Reviewing a minibinder for a Mucorales phosphatidylethanolamine-binding protein

An isoleucine flanked by a glutamate and a histidine is the most distinctive residue of this site on the phosphatidylethanolamine-binding protein from Mucorales. It offers a hydrophobic knob on a helix, in a surface made largely of loops and rich in acidic side chains.

The target sequence: MKTDLRNAKVVPDILPEFEPTSFMKITYHQEKMVQAGEELRPDEVVEMPHIWFPAPNKDKHYTIAMIDADAEVPQVRHWIATNIDGGKPGTDMRDQTSLHTYTPYHGPTPPAGSGIHRYVFTLFEQPTVNQTFVPELENPEIHRAFFDLKKFIADNQLTPVAASYIMVQHEDGYDGEYQQRHNQTTGGDTRKQVVSSASASASVSSSAEARATVPLSHKNY

The starting design, a 65-residue minibinder: SAAERLAQLIDRLLYYRSGKRIILEVLDDIEAELERIVAASDPEQKEQYEELLEKFRRWKERKRR

A model of the two together, with the target as the first chain:
Amino acid sequence: MKTDLRNAKVVPDILPEFEPTSFMKITYHQEKMVQAGEELRPDEVVEMPHIWFPAPNKDKHYTIAMIDADAEVPQVRHWIATNIDGGKPGTDMRDQTSLHTYTPYHGPTPPAGSGIHRYVFTLFEQPTVNQTFVPELENPEIHRAFFDLKKFIADNQLTPVAASYIMVQHEDGYDGEYQQRHNQTTGGDTRKQVVSSASASASVSSSAEARATVPLSHKNY
Amino acid sequence: SAAERLAQLIDRLLYYRSGKRIILEVLDDIEAELERIVAASDPEQKEQYEELLEKFRRWKERKRR
């Protein structure tokens, strides 16, 4: 694990040096368990993954972050889930009572011509349960760019306990508009997502199963 | 709203292919929306938007070179 992270230049560039005391089993939509450094296609990572981890301290809360280490406005936070109960190491978000979504999941959609991007998953132990994270963001969608993971760790007194990463490169048809259409049909802790409301079909797409949202209503994105 | 427009501009910056000229135009629009948000923000909220505005201004200067 640590050797792979160094070879990928995640430690110490993205994360500080740390001693791993846990690991993450990351499983995407097709029931595939992800290996560290594996290249995935954008359509394999559209939906938020299931993550399991053996909590080192079951009485504590945990934070998971996914960031793009290779964006032009570095870093970009794609997902931050906080207050994950260590007594429930599985991460079905619907089963968590304490979980707070600090940054809603946005799947990897690297732009054409930007090459392969590393998307780094990190598991942190929190100093307190039900922690209020700083800064308190009024609108997390506008704060995705220029994320400084090391500063976030320090300001919130987080302890890294595991890390992994995947690689994703551009694929035609999988950009931010594609992810926005997907986010309209999925659950999760979503403060009103910044989505074009010019289409009436978007306003009728409640959080019901995607089968109710006909793909034709998304063609104009 | 200014916040909604800003989010759309940031998404365009982060996830869409763009040439340098288009990127600089998007950055100009991001600056304008952030300036509106800063002007309308309560003092306790203003600092986070001012920090973000400064980061985009610095990045725009680097991108111009």

All structures and binding outcomes here come from computation, not measurement.

In the starting design, the binder's Leu6 and Ile10 (helix 1) and Tyr49 (helix 3) gather around that knob, target Ile142. Binder Leu14 rests on target Val76, and binder residues 15 to 17 reach the surrounding strand and loops. On helix 3, Lys55, Phe56 and Trp59 meet target Phe146. Each mutant is made from the running best and compared with it.

Gln48→Tyr, in helix 3, underperforms the starting design in silico and is dropped. The glutamine hydrogen bonds to target His143 and the backbone of target Glu136. Tyrosine keeps the His143 bond and lies against target Pro135 and Leu137, but the backbone bond goes, as does the bond from binder Tyr49 to target Glu138. The added packing seems not to repay those losses.

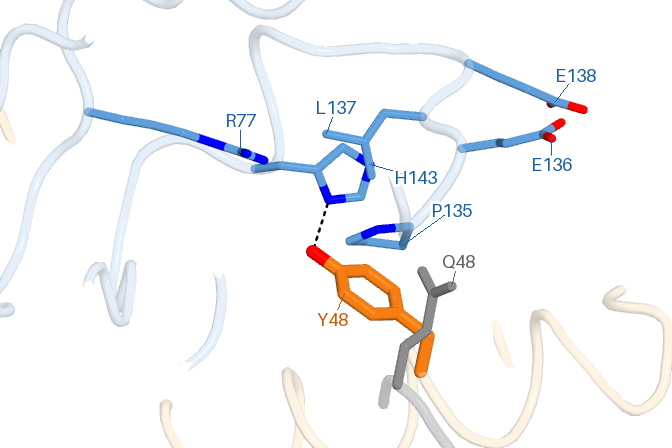
Gln48→Tyr, with the old side chain in gray, the new one in orange, and target residues including Pro135, Glu136 and His143 in blue. Each close-up shows one of several predicted models, with close polar atoms joined by dashes; some don't hold up in repeat predictions, and the text doesn't count them.

Leu14→Phe, in helix 1, underperforms by a wide margin in silico. Leucine sits against target Val76, whereas the phenylalanine mutant cannot be placed reliably on the target. A rigid aromatic ring is probably too bulky for this spot, and leucine stays.

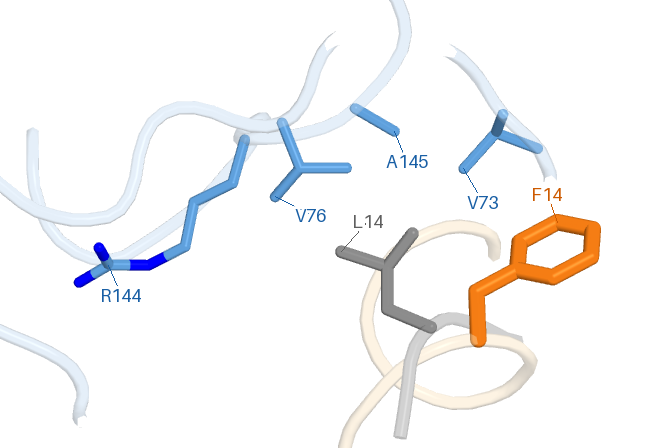
Leu14→Phe beside target Val73, Val76, Arg144 and Ala145.

Ala7→Trp in helix 1 and Gln45→Glu in helix 3 together underperform heavily in silico. Both original residues only graze the target. The tryptophan reaches target His106 and Arg144 and hydrogen bonds to Glu141, while the glutamate lies on target Ile142. The binder shifts toward new contacts with target Glu72 and Pro111, and its Ile10, Leu14 and Tyr15 leave target Ile142, Val76 and His78, respectively. Losing that packing may be the cost, though neither replacement can be blamed alone. Both are discarded.

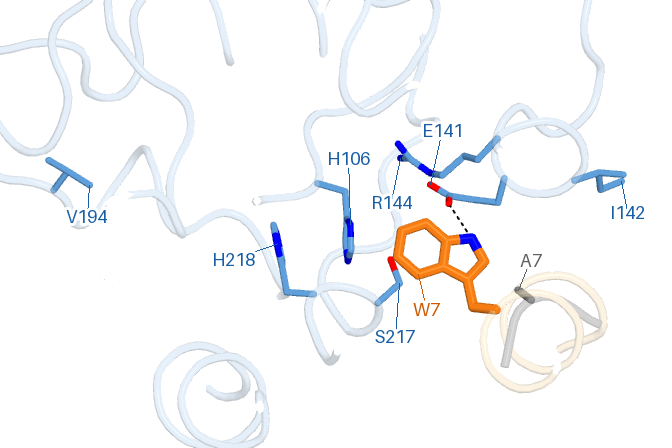
Ala7→Trp among target residues including His106, Glu141, Ile142 and Arg144.

Asp42→Gly, in a binder loop, outperforms the starting design in silico and becomes the running best. Neither residue keeps a contact with the target, although binder Gln48 now touches target Pro135. Glycine may ease the turn into helix 3, or removing a negative charge may suit an acidic site, but the contacts do not settle the cause.

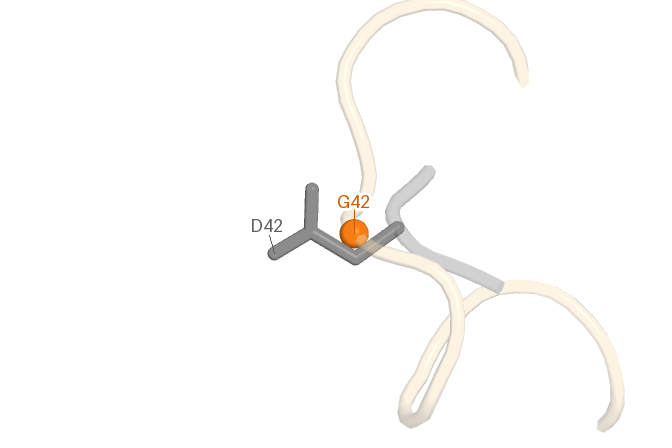
Asp42→Gly, with no target residue near enough to be drawn.

With Arg17→Ile, in the loop after helix 1, the binder greatly underperforms the running best in silico. Arginine lies against target Ala112, and the mutant has no dependable bound position. A branched hydrophobic residue may be a poor substitute for a long, positive one near target Glu72. Arginine is retained.

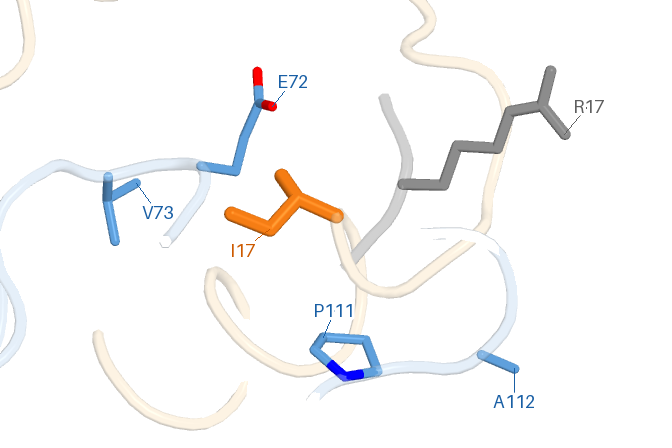
Arg17→Ile near target Glu72, Val73, Pro111 and Ala112.

Arg12→Lys in helix 1, paired with Tyr16→Asn in the following loop, performs about level with the running best in silico and is not adopted. Position 12 makes no lasting target contact with either side chain. Tyr16 lies along target Asp175, Gly176 and Glu177 and hydrogen bonds to the Glu177 backbone, while asparagine only brushes the area. Binder Gln48 also leaves target Pro135. The ring's contacts therefore look dispensable, unless the lysine compensates for them.

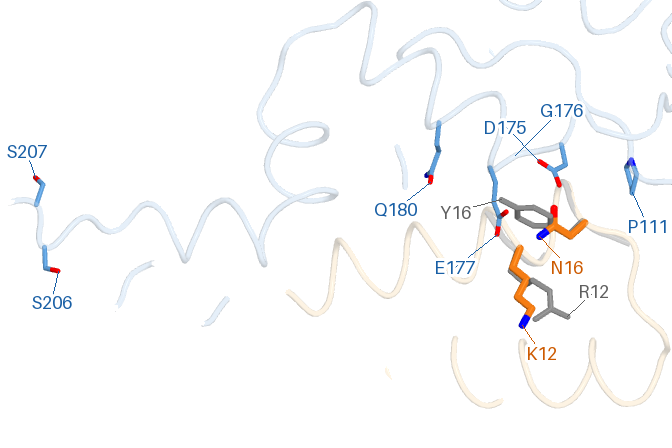
Tyr16→Asn and Arg12→Lys, with target residues including Pro111, Asp175, Gly176 and Glu177.

Ala3→Gln, early in helix 1, makes little difference in silico, so the running best stands. Alanine scarcely reaches target Asn139 and Ile142. Glutamine hydrogen bonds to target Glu138 and Asn139, while binder Gln48 slips off target Pro135. Exposed hydrogen bonds compete with water, which may be why these bring no clear gain.

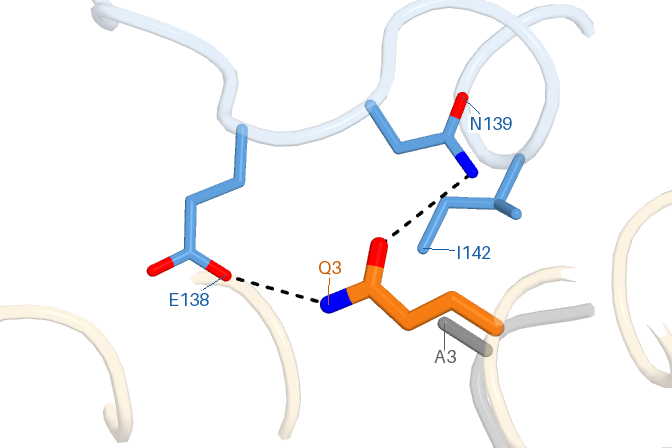
Ala3→Gln next to target Glu138, Asn139 and Ile142.

The helix 1 mutant Leu13→Ala underperforms severely in silico and is set aside. Leucine makes only glancing contact with target Val73, yet the mutant has no well-defined placement. So faint a contact does not explain the result. The leucine may instead support the binder's own fold near the end of the helix.

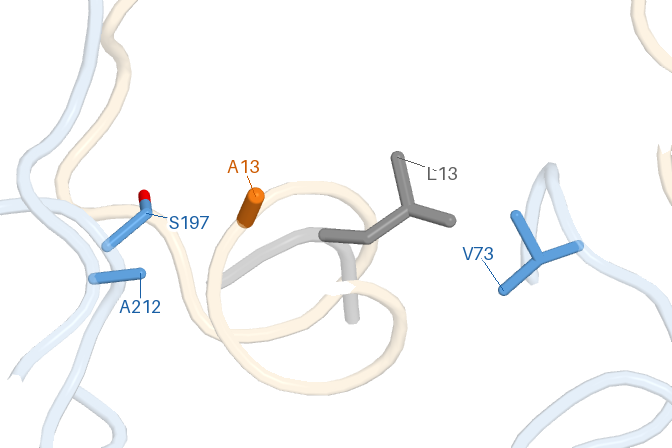
Leu13→Ala with target Val73, Ser197 and Ala212.

Combining Tyr16→Thr in the loop with Gln48→Ala in helix 3 gives a mutant that strongly underperforms in silico. In the running best, Tyr16 covers target Asp175 to Glu177, and Gln48 touches target Pro135 and bonds to the Glu136 backbone. With both replaced, no reliable complex is predicted. Their effects cannot be separated, and neither is kept.

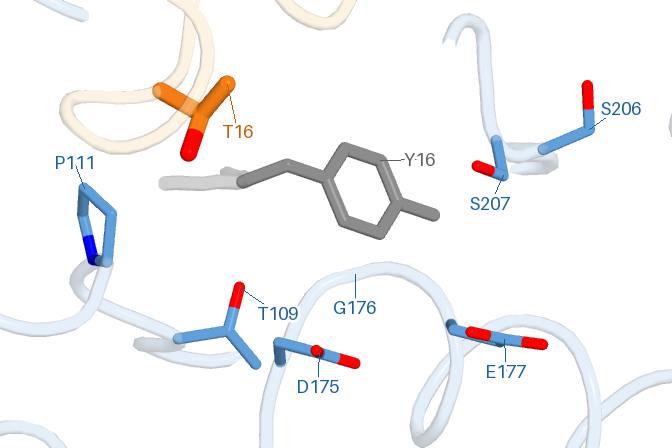
Tyr16→Thr laid onto the earlier design's pose, near target Pro111, Asp175, Gly176 and Glu177.

Gln8→Lys in helix 1, together with Tyr16→Thr, also underperforms by a large margin in silico and is dropped. Gln8 has no persistent target contact to lose, but the bound arrangement again becomes uncertain. Suspicion falls on the shared threonine, although it is never tested alone. Since the asparagine mutant tolerates losing the ring, threonine's branching close to the backbone may be what disturbs this loop.

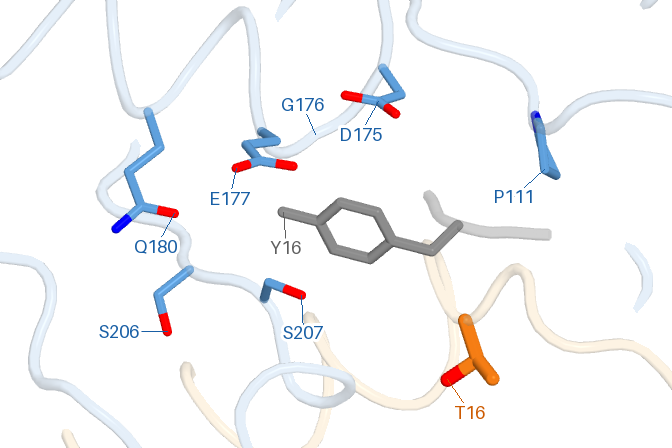
Tyr16→Thr overlaid on the earlier design's pose, with target Asp175, Gly176, Glu177 and Gln180.

Lys55→Arg, in helix 3, underperforms sharply in silico. Both side chains lie on target Phe146, but with arginine the binder moves. Its Leu13 and Leu14 settle against target Val73, its Gln45 leaves target Glu138, and its Gln48 trades target Pro135 and the Glu136 backbone bond for Leu137. The broader head of arginine may not fit the original arrangement despite the matching charge, and lysine remains.

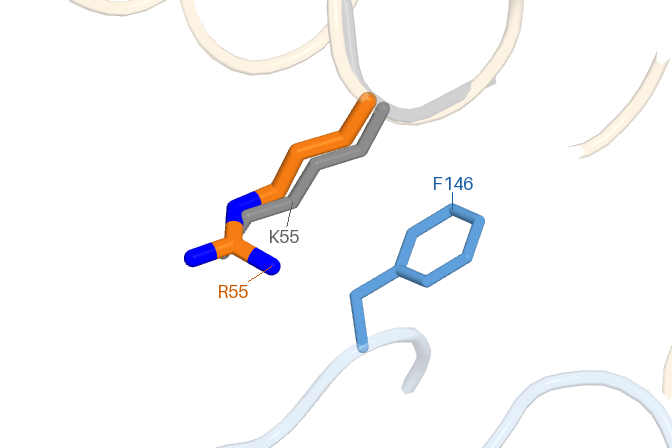
Lys55→Arg against target Phe146.

Leu6→Gln, in helix 1, falls far short of the running best in silico and is discarded. Leucine helps cover target Ile142, and the glutamine mutant cannot be positioned with confidence. A polar amide probably cannot provide the hydrophobic cover that this knob favors.

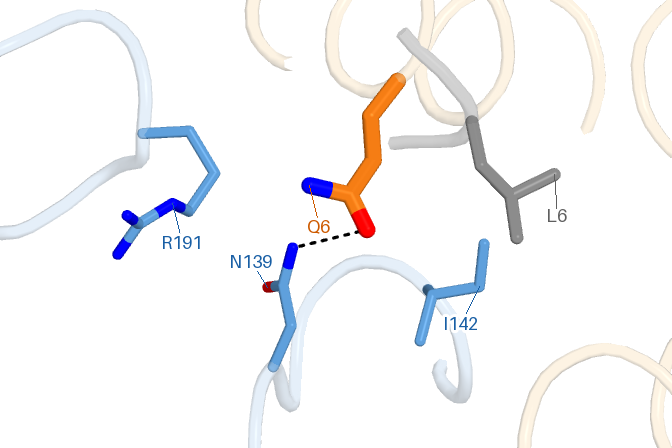
Leu6→Gln near target Asn139, Ile142 and Arg191.

Ala3→Gln in helix 1, joined by Trp59→Phe in helix 3, outperforms the running best in silico, and both replacements are carried forward. Gln3 again hydrogen bonds to target Glu138 and Asn139. Phenylalanine meets the same target residues as tryptophan: Glu72, Val73 and Phe146. Elsewhere, binder Tyr15, Tyr16 and Gln48 lose contact with target Gly176, Asp175 and Pro135, respectively. Because Ala3→Gln alone changes little, the gain appears to need Phe59, either by itself or with Gln3. The smaller ring may fit this patch more comfortably.

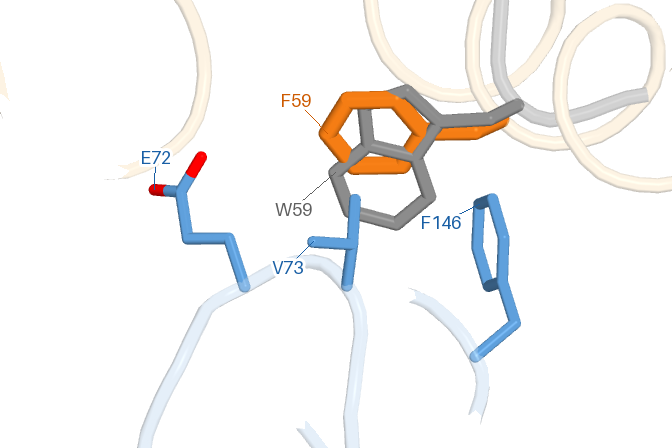
Trp59→Phe among target Glu72, Val73 and Phe146.

Ile10→Leu, in helix 1, roughly matches the new running best in silico and is not taken up. Either isomer rests on target Ile142, which binder Gln3 now touches too. Binder Asp11 moves away from the like charge of target Glu141, but binder Gln48 loses its bond to the target's Glu136 backbone. These changes may offset each other.

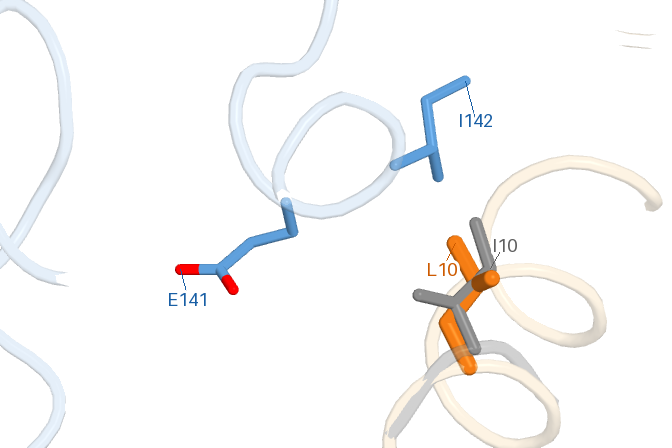
Ile10→Leu beside target Glu141 and Ile142.

For Leu14→Ile, in helix 1, the result in silico is about even, and leucine stays. Isoleucine keeps the contact with target Val76 and adds Ala145. The binder shifts, so that its Tyr16 lies against target Asp175 instead of Glu177 and its Lys55 hydrogen bonds to the backbone of target Phe146. Set beside the phenylalanine mutant, this suggests that a moderate aliphatic size matters more here than the exact branching.

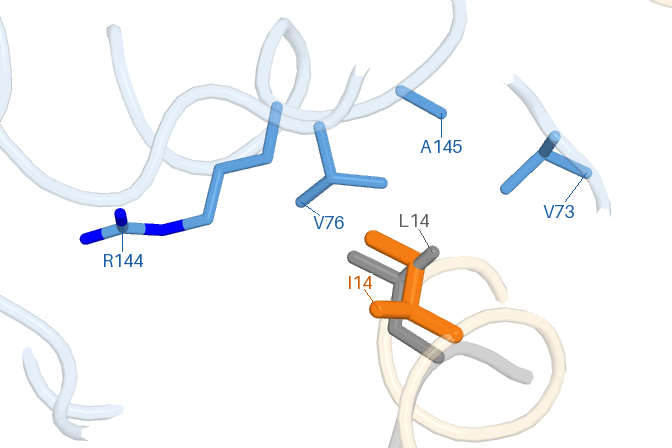
Leu14→Ile beside target Val73, Val76, Arg144 and Ala145.

The best design overall carries Ala3→Gln, Asp42→Gly and Trp59→Phe. It outperforms the starting design in silico, and its interface is predicted with confidence.

Its sequence: SAQERLAQLIDRLLYYRSGKRIILEVLDDIEAELERIVAASGPEQKEQYEELLEKFRRFKERKRR

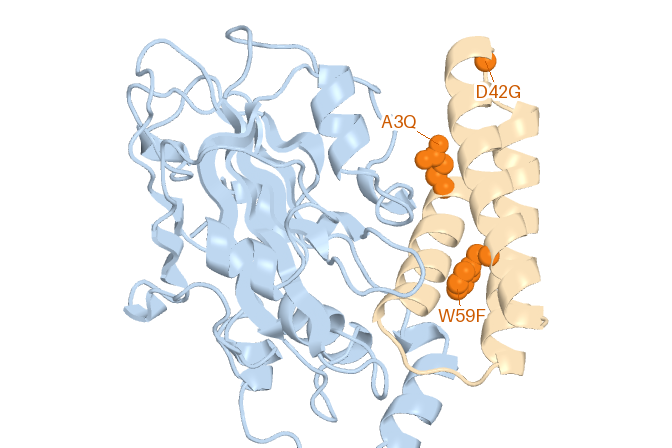
The whole final complex, with the target in pale blue, the binder in pale orange, and side chains that differ from the start as orange spheres.

The predictions favor a binder that covers the target's hydrophobic spots with closely sized side chains. Target Ile142 takes leucine at binder position 6 and isoleucine or leucine at 10, alongside Tyr49, which also bonds to target Glu138. Target Val76 takes leucine or isoleucine at binder position 14. Around target Phe146, the preferred binder set is Lys55, Phe56 and Phe59, the last tested only together with Gln3. Binder Tyr15 lies on target His78 and His106, and binder Lys63 forms a salt bridge with target Glu72, though these, like Tyr49 and Phe56, are never varied.

The predictions also favor keeping the binder's Leu13, Arg17 and Gln48, and placing glycine at 42 even though it makes no steady target contact. They disfavor a polar amide at 6, an aromatic ring at 14 or 48 and arginine at 55. On the weaker evidence of double mutants, they also disfavor threonine at 16 and the pairing of Trp7 with Glu45. Extra contacts alone do not reliably improve predicted binding, and preserving the fit around target Ile142, Val76 and Phe146 appears to matter more.